# Reading a nanobody interface on a HigA antidote protein

A lone tryptophan stood out at this site, among helices rich in alanine and short loops containing glycine. The target was a bacterial addiction module antidote protein of the HigA family, and the binder was a nanobody. All structures and outcomes here came from prediction, and nothing was measured.

Target sequence: MAMKKPPHPGRQIRTALEAAGMNITDGAAHLGVTRNTLSRVVNGLAGISPEMAIRLAKAFGGTPDIWVRMQAGYDLAQAMAHQDKIKVTPLKYAQTGKEIRVD

Starting nanobody: QVQLQESGGGLVQAGGSLRLSCAASAADISNYLLGWYRQAPGKERAAAAAAFPDGSTYAADSVKGRFTISRDNAKNTVYLQMNSLKPEDTAVYYCAALVVRPEATLYWGQGTQVTVSS

Structure prediction before any mutation:
């Protein structure tokens, strides 16, 4: 079953900024971060760190866990789009004529 | 799903006051970002004021000092006190709630007309 493609976390923050009537400059001041720090996260050039997740939850609601999971879900979806390029070699078991399984 | 119902709009003379109310259909709004937006004829919808979950507020420069947003979490209601009204404040005023659960979703009310005569 293919995972659904979650929205980019930056879009969620843009929605929150719109709800507050803030541009990125105002939002950064409110969140206690630099404009560049917020701009990078909003534009998808940086992820939502645990500290940023706490700041976002305090300002816009939800919980820090929700904001962290939003980023993780996006990152996993991106990786799943190229999962066939991720190669994993199965472990080999005993070289005798019979398989030996150890729990 | 959050439903929002505005009330308190109407016609008022310049210099007058109005108080808008917005009732939310929710069990608990304490973790919501709540706001009032307005849209004048031919203009884009713009934020007028916001009340954050932590109790802080924000007001756009055009209304700062004249409009005050407040919330009553026990009544699931947000208010906009509008003082020293000007003709340029004439707009449809919308209540909005940002709910993060898990997506950040912005819910809108139906709007209430405010008309300020000169």
């Amino acid at each position: 079953m293919a995972m659904k493609k979650p929205p980019h976390p930056g879009r969620q923050i843009r929605t929150a900024l719109e709800a507050a009537g803030m541009n990125i400059t105002d939002g950064a001041a409110h969140l206690g971060v630099t404009r560049n720090t917020l701009s990078r996260v909003v534009n998808g050039l940086a992820g939502i760190s645990p500290e940023m997740a706490i700041r976002l939850a305090k300002a816009f609601g939800g919980t820090p866990d929700i904001w962290v999971r939003m980023q993780a879900g996006y990152d996993l979806a991106q990786a799943m789009a190229h999962q066939d390029k991720i190669k994993v070699t199965p472990l080999k078991y005993a070289q005798t004529g019979k398989e030996i399984r150890v729990d | 799903q959050v439903q929002l119902q505005e009330s308190g709009g109407g016609l008022v003379q310049a210099g007058g006051s109005l108080r808008l109310s917005c009732a939310a259909s929710a069990a608990d709004i304490s973790n919501y970002l709540l706001g009032w937006y307005r849209q004048a004829p031919g203009k884009e919808r713009a934020a007028a004021a916001a009340a954050f979950p932590d109790g802080s507020t924000y007001a756009a420069d055009s209304v700062k000092g004249r409009f005050t947003i407040s919330r009553d979490n026990a009544k699931n209601t947000v208010y906009l006190q509008m003082n020293s009204l000007k003709p340029e404040d004439t707009a449809v005023y919308y209540c909005a709630a940002l709910v993060v659960r898990p997506e950040a979703t912005l819910y809108w009310g139906q709007g209430t007309q405010v008309t300020v005569s000169s």

Numbering runs sequentially along each chain and follows no antibody scheme. Each candidate was built on the best design so far, called the reference, and compared with it. Mutations always belong to the binder.

## L106I

Assuming the binder acquired L106I, the complex was predicted to be more stable. In CDR3, leucine had rested on target A19, whereas isoleucine also reached T15 and E18. Branching closer to the backbone probably suited this helical surface. Elsewhere, binder L98 gained target F60, while binder Y58 lost its hydrogen bond to the backbone of target G21. This candidate became the reference.

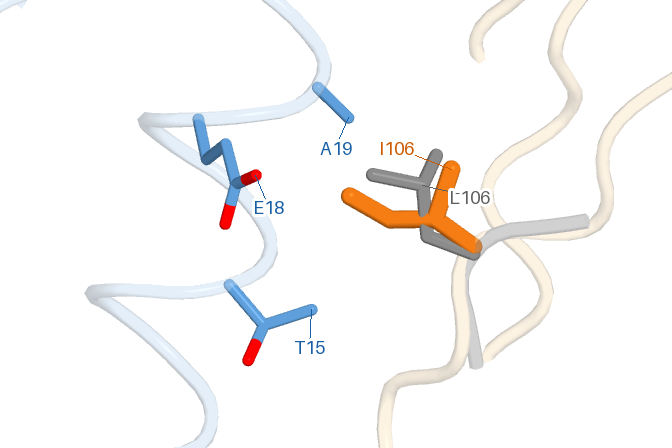
L106I beside target T15, E18 and A19, with the old side chain gray, the new one orange and target residues blue, as in all close-ups. Throughout, dashed lines are the polar contacts of just the one model drawn; a bond that most other predictions lack is treated as absent in the text.

## A104P

Should A104P be adopted, the models suggested, the target would be held more weakly. This CDR3 alanine had touched target Q12 and T15 and made a backbone hydrogen bond to Q12. Proline added contacts with target W67 and M70 but lost that bond. Proline has no backbone NH and restricts loop shape, which may have outweighed the extra packing.

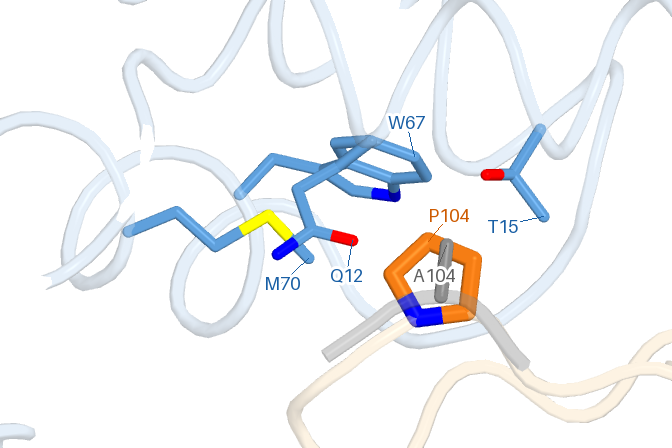
A104P with target Q12, T15, W67 and M70.

## L98Y

Introduced into the reference, L98Y produced a large loss in predicted binding. The CDR3 leucine had nestled against target T15, A16, A19 and F60, and with tyrosine the binder could not be placed reliably. A rigid ring tipped with a hydroxyl was probably too bulky and polar for this patch.

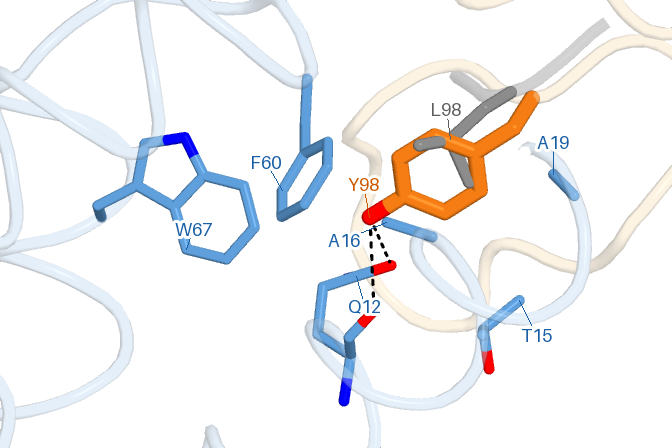
L98Y with target Q12, T15, A16, A19, F60 and W67.

## L98K

L98K left the nanobody a much weaker binder in the models. Leucine's packing around target A16, A19 and F60 gave way to an uncertain binding mode. Lysine is flexible, but burying its charge among nonpolar side chains would be costly.

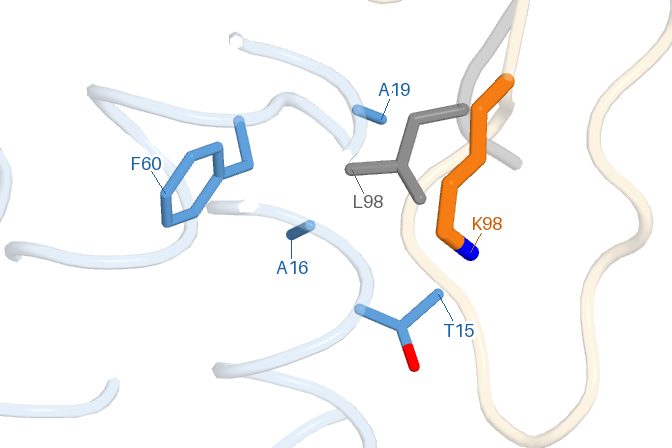
L98K with target T15, A16, A19 and F60.

## F52Y and S56T

With F52Y and S56T swapped in, the nanobody ended up a far weaker predicted binder. In CDR2, F52 had lain against target A20, M22 and H30, while S56 only grazed H30. No dependable arrangement emerged for the pair. The added hydroxyl at the closely packed position 52 was a plausible cause, but threonine's part could not be separated.

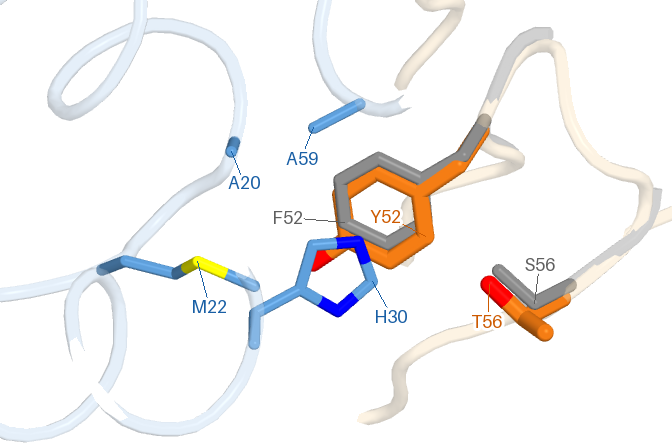
F52Y and S56T with target A20, M22, H30 and A59.

## E103G

The E103G variant was expected to bind far less tightly than the reference. The CDR3 glutamate had packed against target Q12, and with glycine the docking became uncertain. That modest contact hardly explained so large a loss, although glycine's freedom may have loosened the loop.

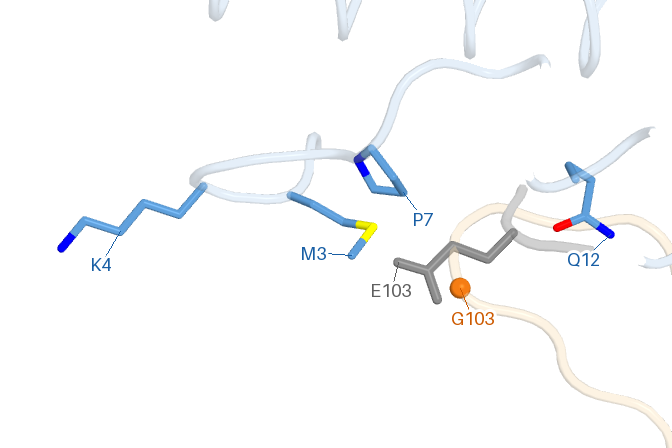
E103G with target M3, K4, P7 and Q12.

## D54E and P102I

With D54E and P102I, the modelled complex was about as stable as before. In CDR2, the longer glutamate settled against target K58, which aspartate had only brushed, though no salt bridge appeared. In CDR3, proline had skimmed target I66 and M70, and isoleucine skimmed just M70. Both positions seemed peripheral, and neither mutation was kept.

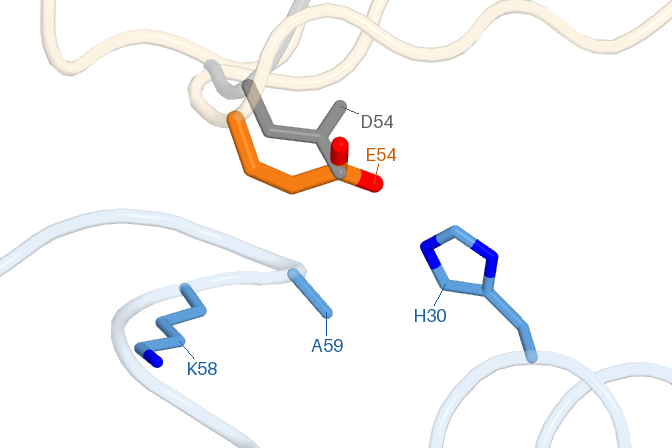
D54E with target H30, K58 and A59.

## E103G and I106L

Adopting E103G with I106L was predicted to weaken the hold on the target. The pair removed the glutamate that met target Q12 and the isoleucine that covered T15, E18 and A19, and no trustworthy complex was obtained. The direction agreed with the separate comparisons at both positions.

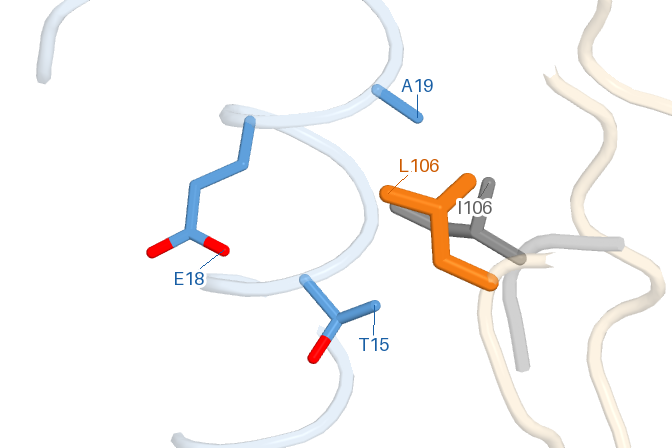
I106L with target T15, E18 and A19.

## R101Y and P102N

Together, R101Y and P102N produced a gain in predicted binding. In CDR3, arginine had made no lasting target contact, whereas tyrosine lightly touched target I66 and M70. Proline had brushed both of these, and asparagine brushed only M70. Binder V100 also picked up target G62.

Such faint contacts explained little. The loop may have settled more favorably, but neither mutation could be credited alone. Both were carried into the new reference.

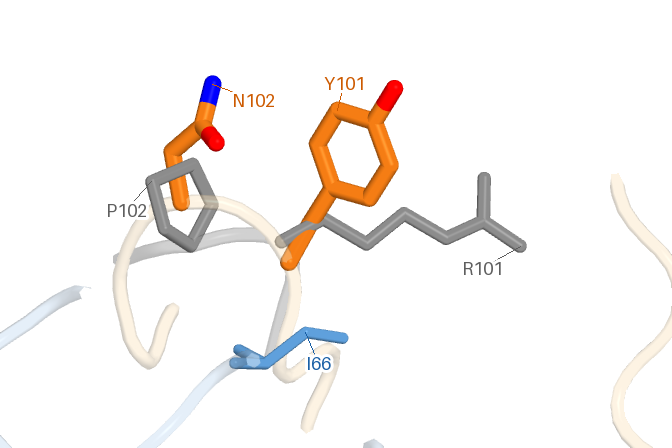
R101Y and P102N with target I66.

## Y58R

Y58R left the nanobody a stronger predicted binder. The CDR2 tyrosine had packed against target M22. Arginine preserved that contact and reached target D26, forming a salt bridge. Its hydrocarbon stem and charged tip appeared well matched to a methionine lying near an acid. This candidate became the reference.

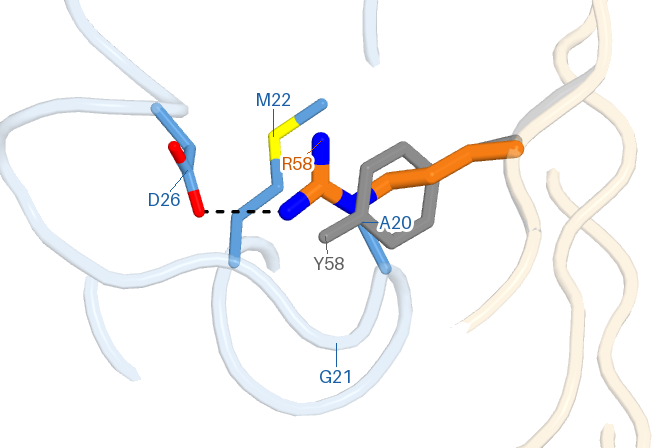
Y58R with target A20, G21, M22 and D26.

## F52R

Once F52R was swapped in, the nanobody ended up a much weaker binder by prediction. Phenylalanine had covered target A20, M22 and H30, while the arginine variant had no convincing placement. This largely nonpolar surface probably offered little compensation for burying a charge.

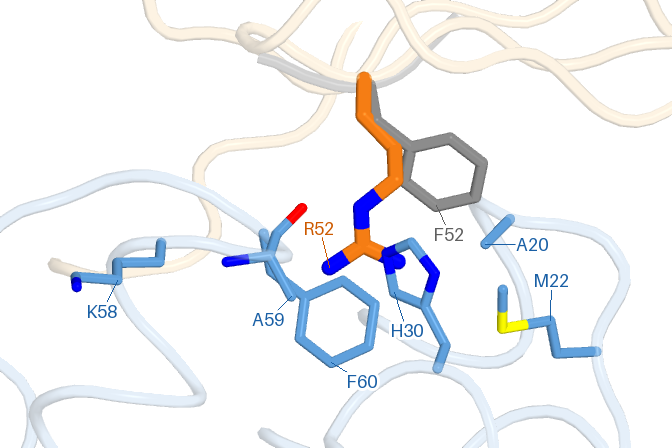
F52R, laid onto the earlier design's pose, with target A20, M22, H30 and F60.

## R58H and I106L

One would expect the variant with R58H and I106L to bind much more weakly than the reference. Histidine still touched target M22 and D26 and gained a hydrogen bond to the G21 backbone, but the salt bridge disappeared. Leucine merely grazed target A19, where isoleucine had spanned T15, E18 and A19.

The changes spread further. Binder L33 lost target A19 and A20, and binder Y37 lost its hydrogen bond to the backbone of target E18. A new hydrogen bond from binder S56 to target H30 apparently could not compensate. Each mutation's share remained unresolved.

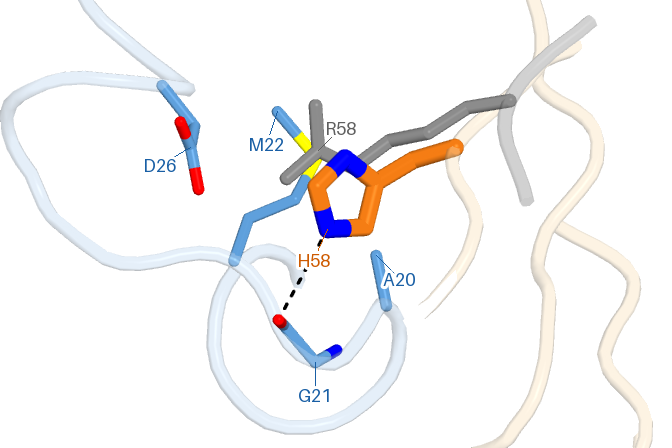
R58H with target A20, G21, M22 and D26.

## R58K

Assuming the binder acquired R58K, the computed stability stayed about the same. Lysine kept the packing on target M22 and traded the salt bridge with D26 for a hydrogen bond to the G21 backbone. That particular bridge therefore seemed dispensable when a long, positive side chain found another partner. The reference retained arginine.

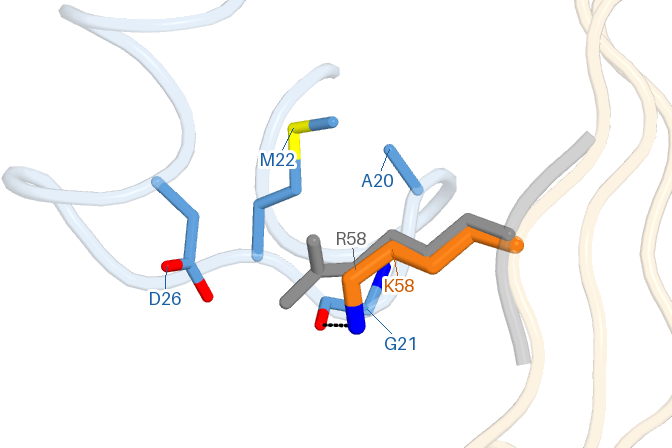
Binder R58K with target A20, G21, M22 and D26.

## F52Y and V100A

Were F52Y and V100A adopted, the target would be held far more weakly, according to the models. Binder F52 had packed on target A20, M22 and H30, and V100 in CDR3 on target G61, G62 and W67. The variant had no well-defined binding mode. Added polarity at one patch and lost bulk at the other could both have contributed.

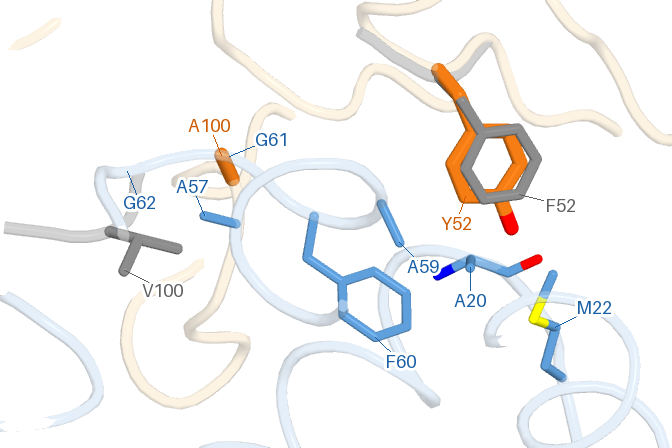
F52Y and V100A, laid onto the earlier design's pose, with target A20, M22, F60, G61 and G62.

## L33N and F52N

Introducing L33N and F52N produced a steep loss in predicted binding. In CDR1, L33 had covered target A19, A20 and F60, next to the patch beneath binder F52. With asparagine at both positions, the models gave no reliable complex. Small polar amides were probably poor replacements on this continuous hydrophobic surface, though their separate effects were unknown.

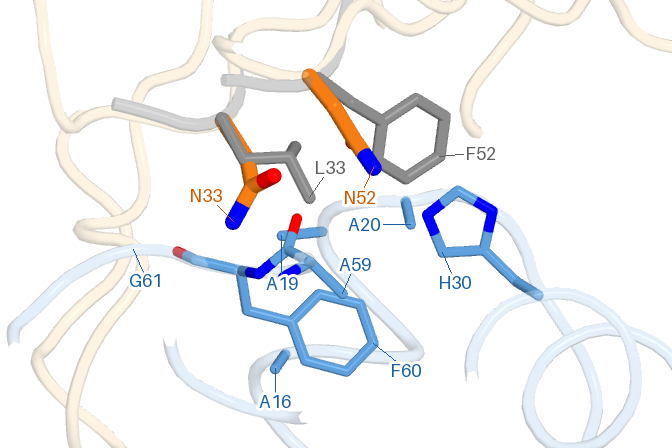
L33N and F52N, laid onto the earlier design's pose, with target A19, A20, H30 and F60.

## R58I

R58I left the nanobody a weaker binder in the calculations. Isoleucine kept the contact with target M22 but lost D26 and, unlike lysine, made no substitute hydrogen bond. Hydrophobic packing alone seemed insufficient here, and arginine stayed.

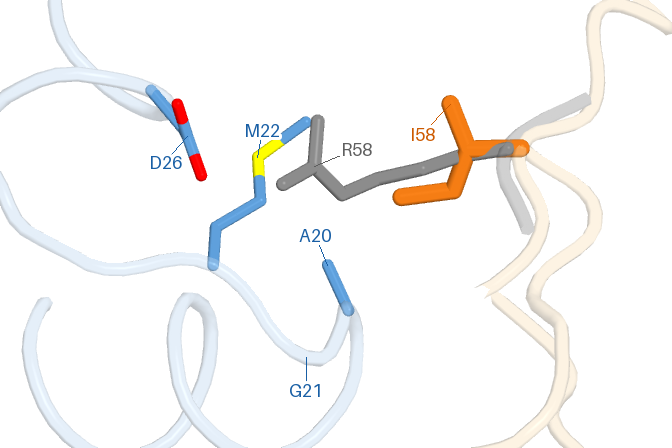
R58I with target A20, G21, M22 and D26.

## L98F

With L98F swapped in, the nanobody ended up a weaker predicted binder. Phenylalanine retained leucine's contacts with target A16, A19 and F60 and added T15 and W67, but binder V100 lost target G62. The larger ring may have nudged the neighboring loop out of place, so touching more residues did not mean fitting better.

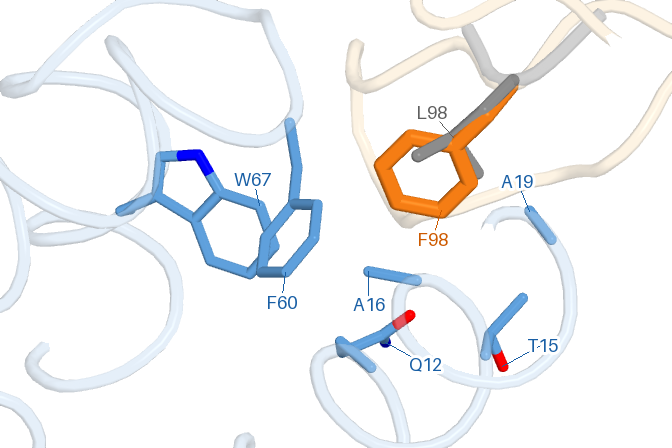
L98F with target T15, A16, A19, F60 and W67.

## L98N and V100L

The variant with L98N and V100L was expected to bind far less tightly than the reference. Binder L98 had sat on target A16, A19 and F60, and V100 on target G61, G62 and W67. The new pair could not be docked with confidence. Asparagine brought polarity to a nonpolar patch, and leucine may have crowded the glycine loop, but neither was tested alone.

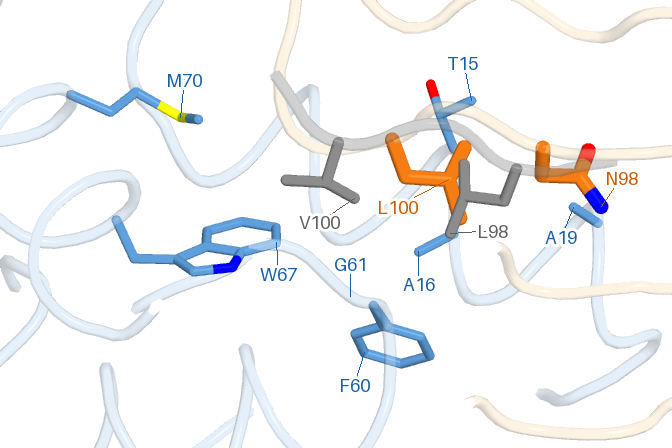
L98N and V100L with target A16, A19, F60, G61 and W67.

## The final design

The best design combined Y58R, R101Y, P102N and L106I. It was predicted to bind far better than the starting nanobody, with a confidently modelled interface.

Final sequence: QVQLQESGGGLVQAGGSLRLSCAASAADISNYLLGWYRQAPGKERAAAAAAFPDGSTRAADSVKGRFTISRDNAKNTVYLQMNSLKPEDTAVYYCAALVVYNEATIYWGQGTQVTVSS

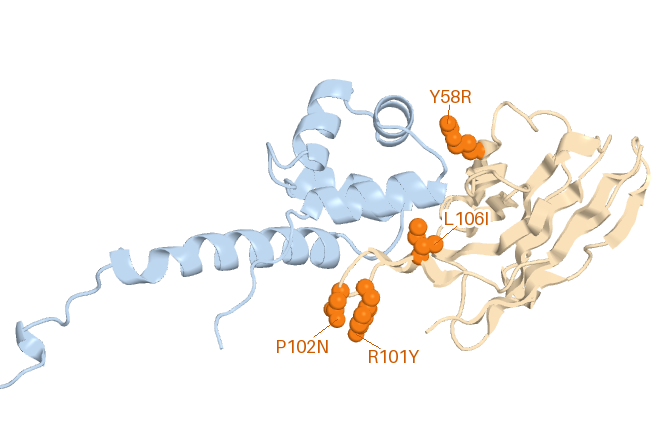
The whole final complex, with the target pale blue, the binder pale orange and side chains that differ from the start as orange spheres.

## What this target wants from a binder

The predictions favored a closely fitted hydrophobic center. Binder L33, F52 and L98 covered the surface formed by target A16, A19, A20, M22 and F60, while V100 lay against target G61, G62 and W67. Leucine outperformed every replacement tried at binder position 98, and phenylalanine was preferred at 52. Support for L33 and V100 came only from their contacts and from paired mutations.

Around that center, the models favored isoleucine at binder position 106, along the target helix bearing T15, E18 and A19. They preferred a long, positive side chain, arginine or lysine, at binder position 58 near target G21, M22 and D26. Binder A104 supplied a backbone hydrogen bond to target Q12, and framework Y37, never varied, bonded to the backbone of target E18 and A19. Binder Y101 and N102 were favored as a pair, for reasons that remained unclear.

The predictions argued against charged or polar groups in the hydrophobic center, aromatic rings at binder position 98, a purely hydrophobic side chain at 58, glycine at 103 and proline at 104.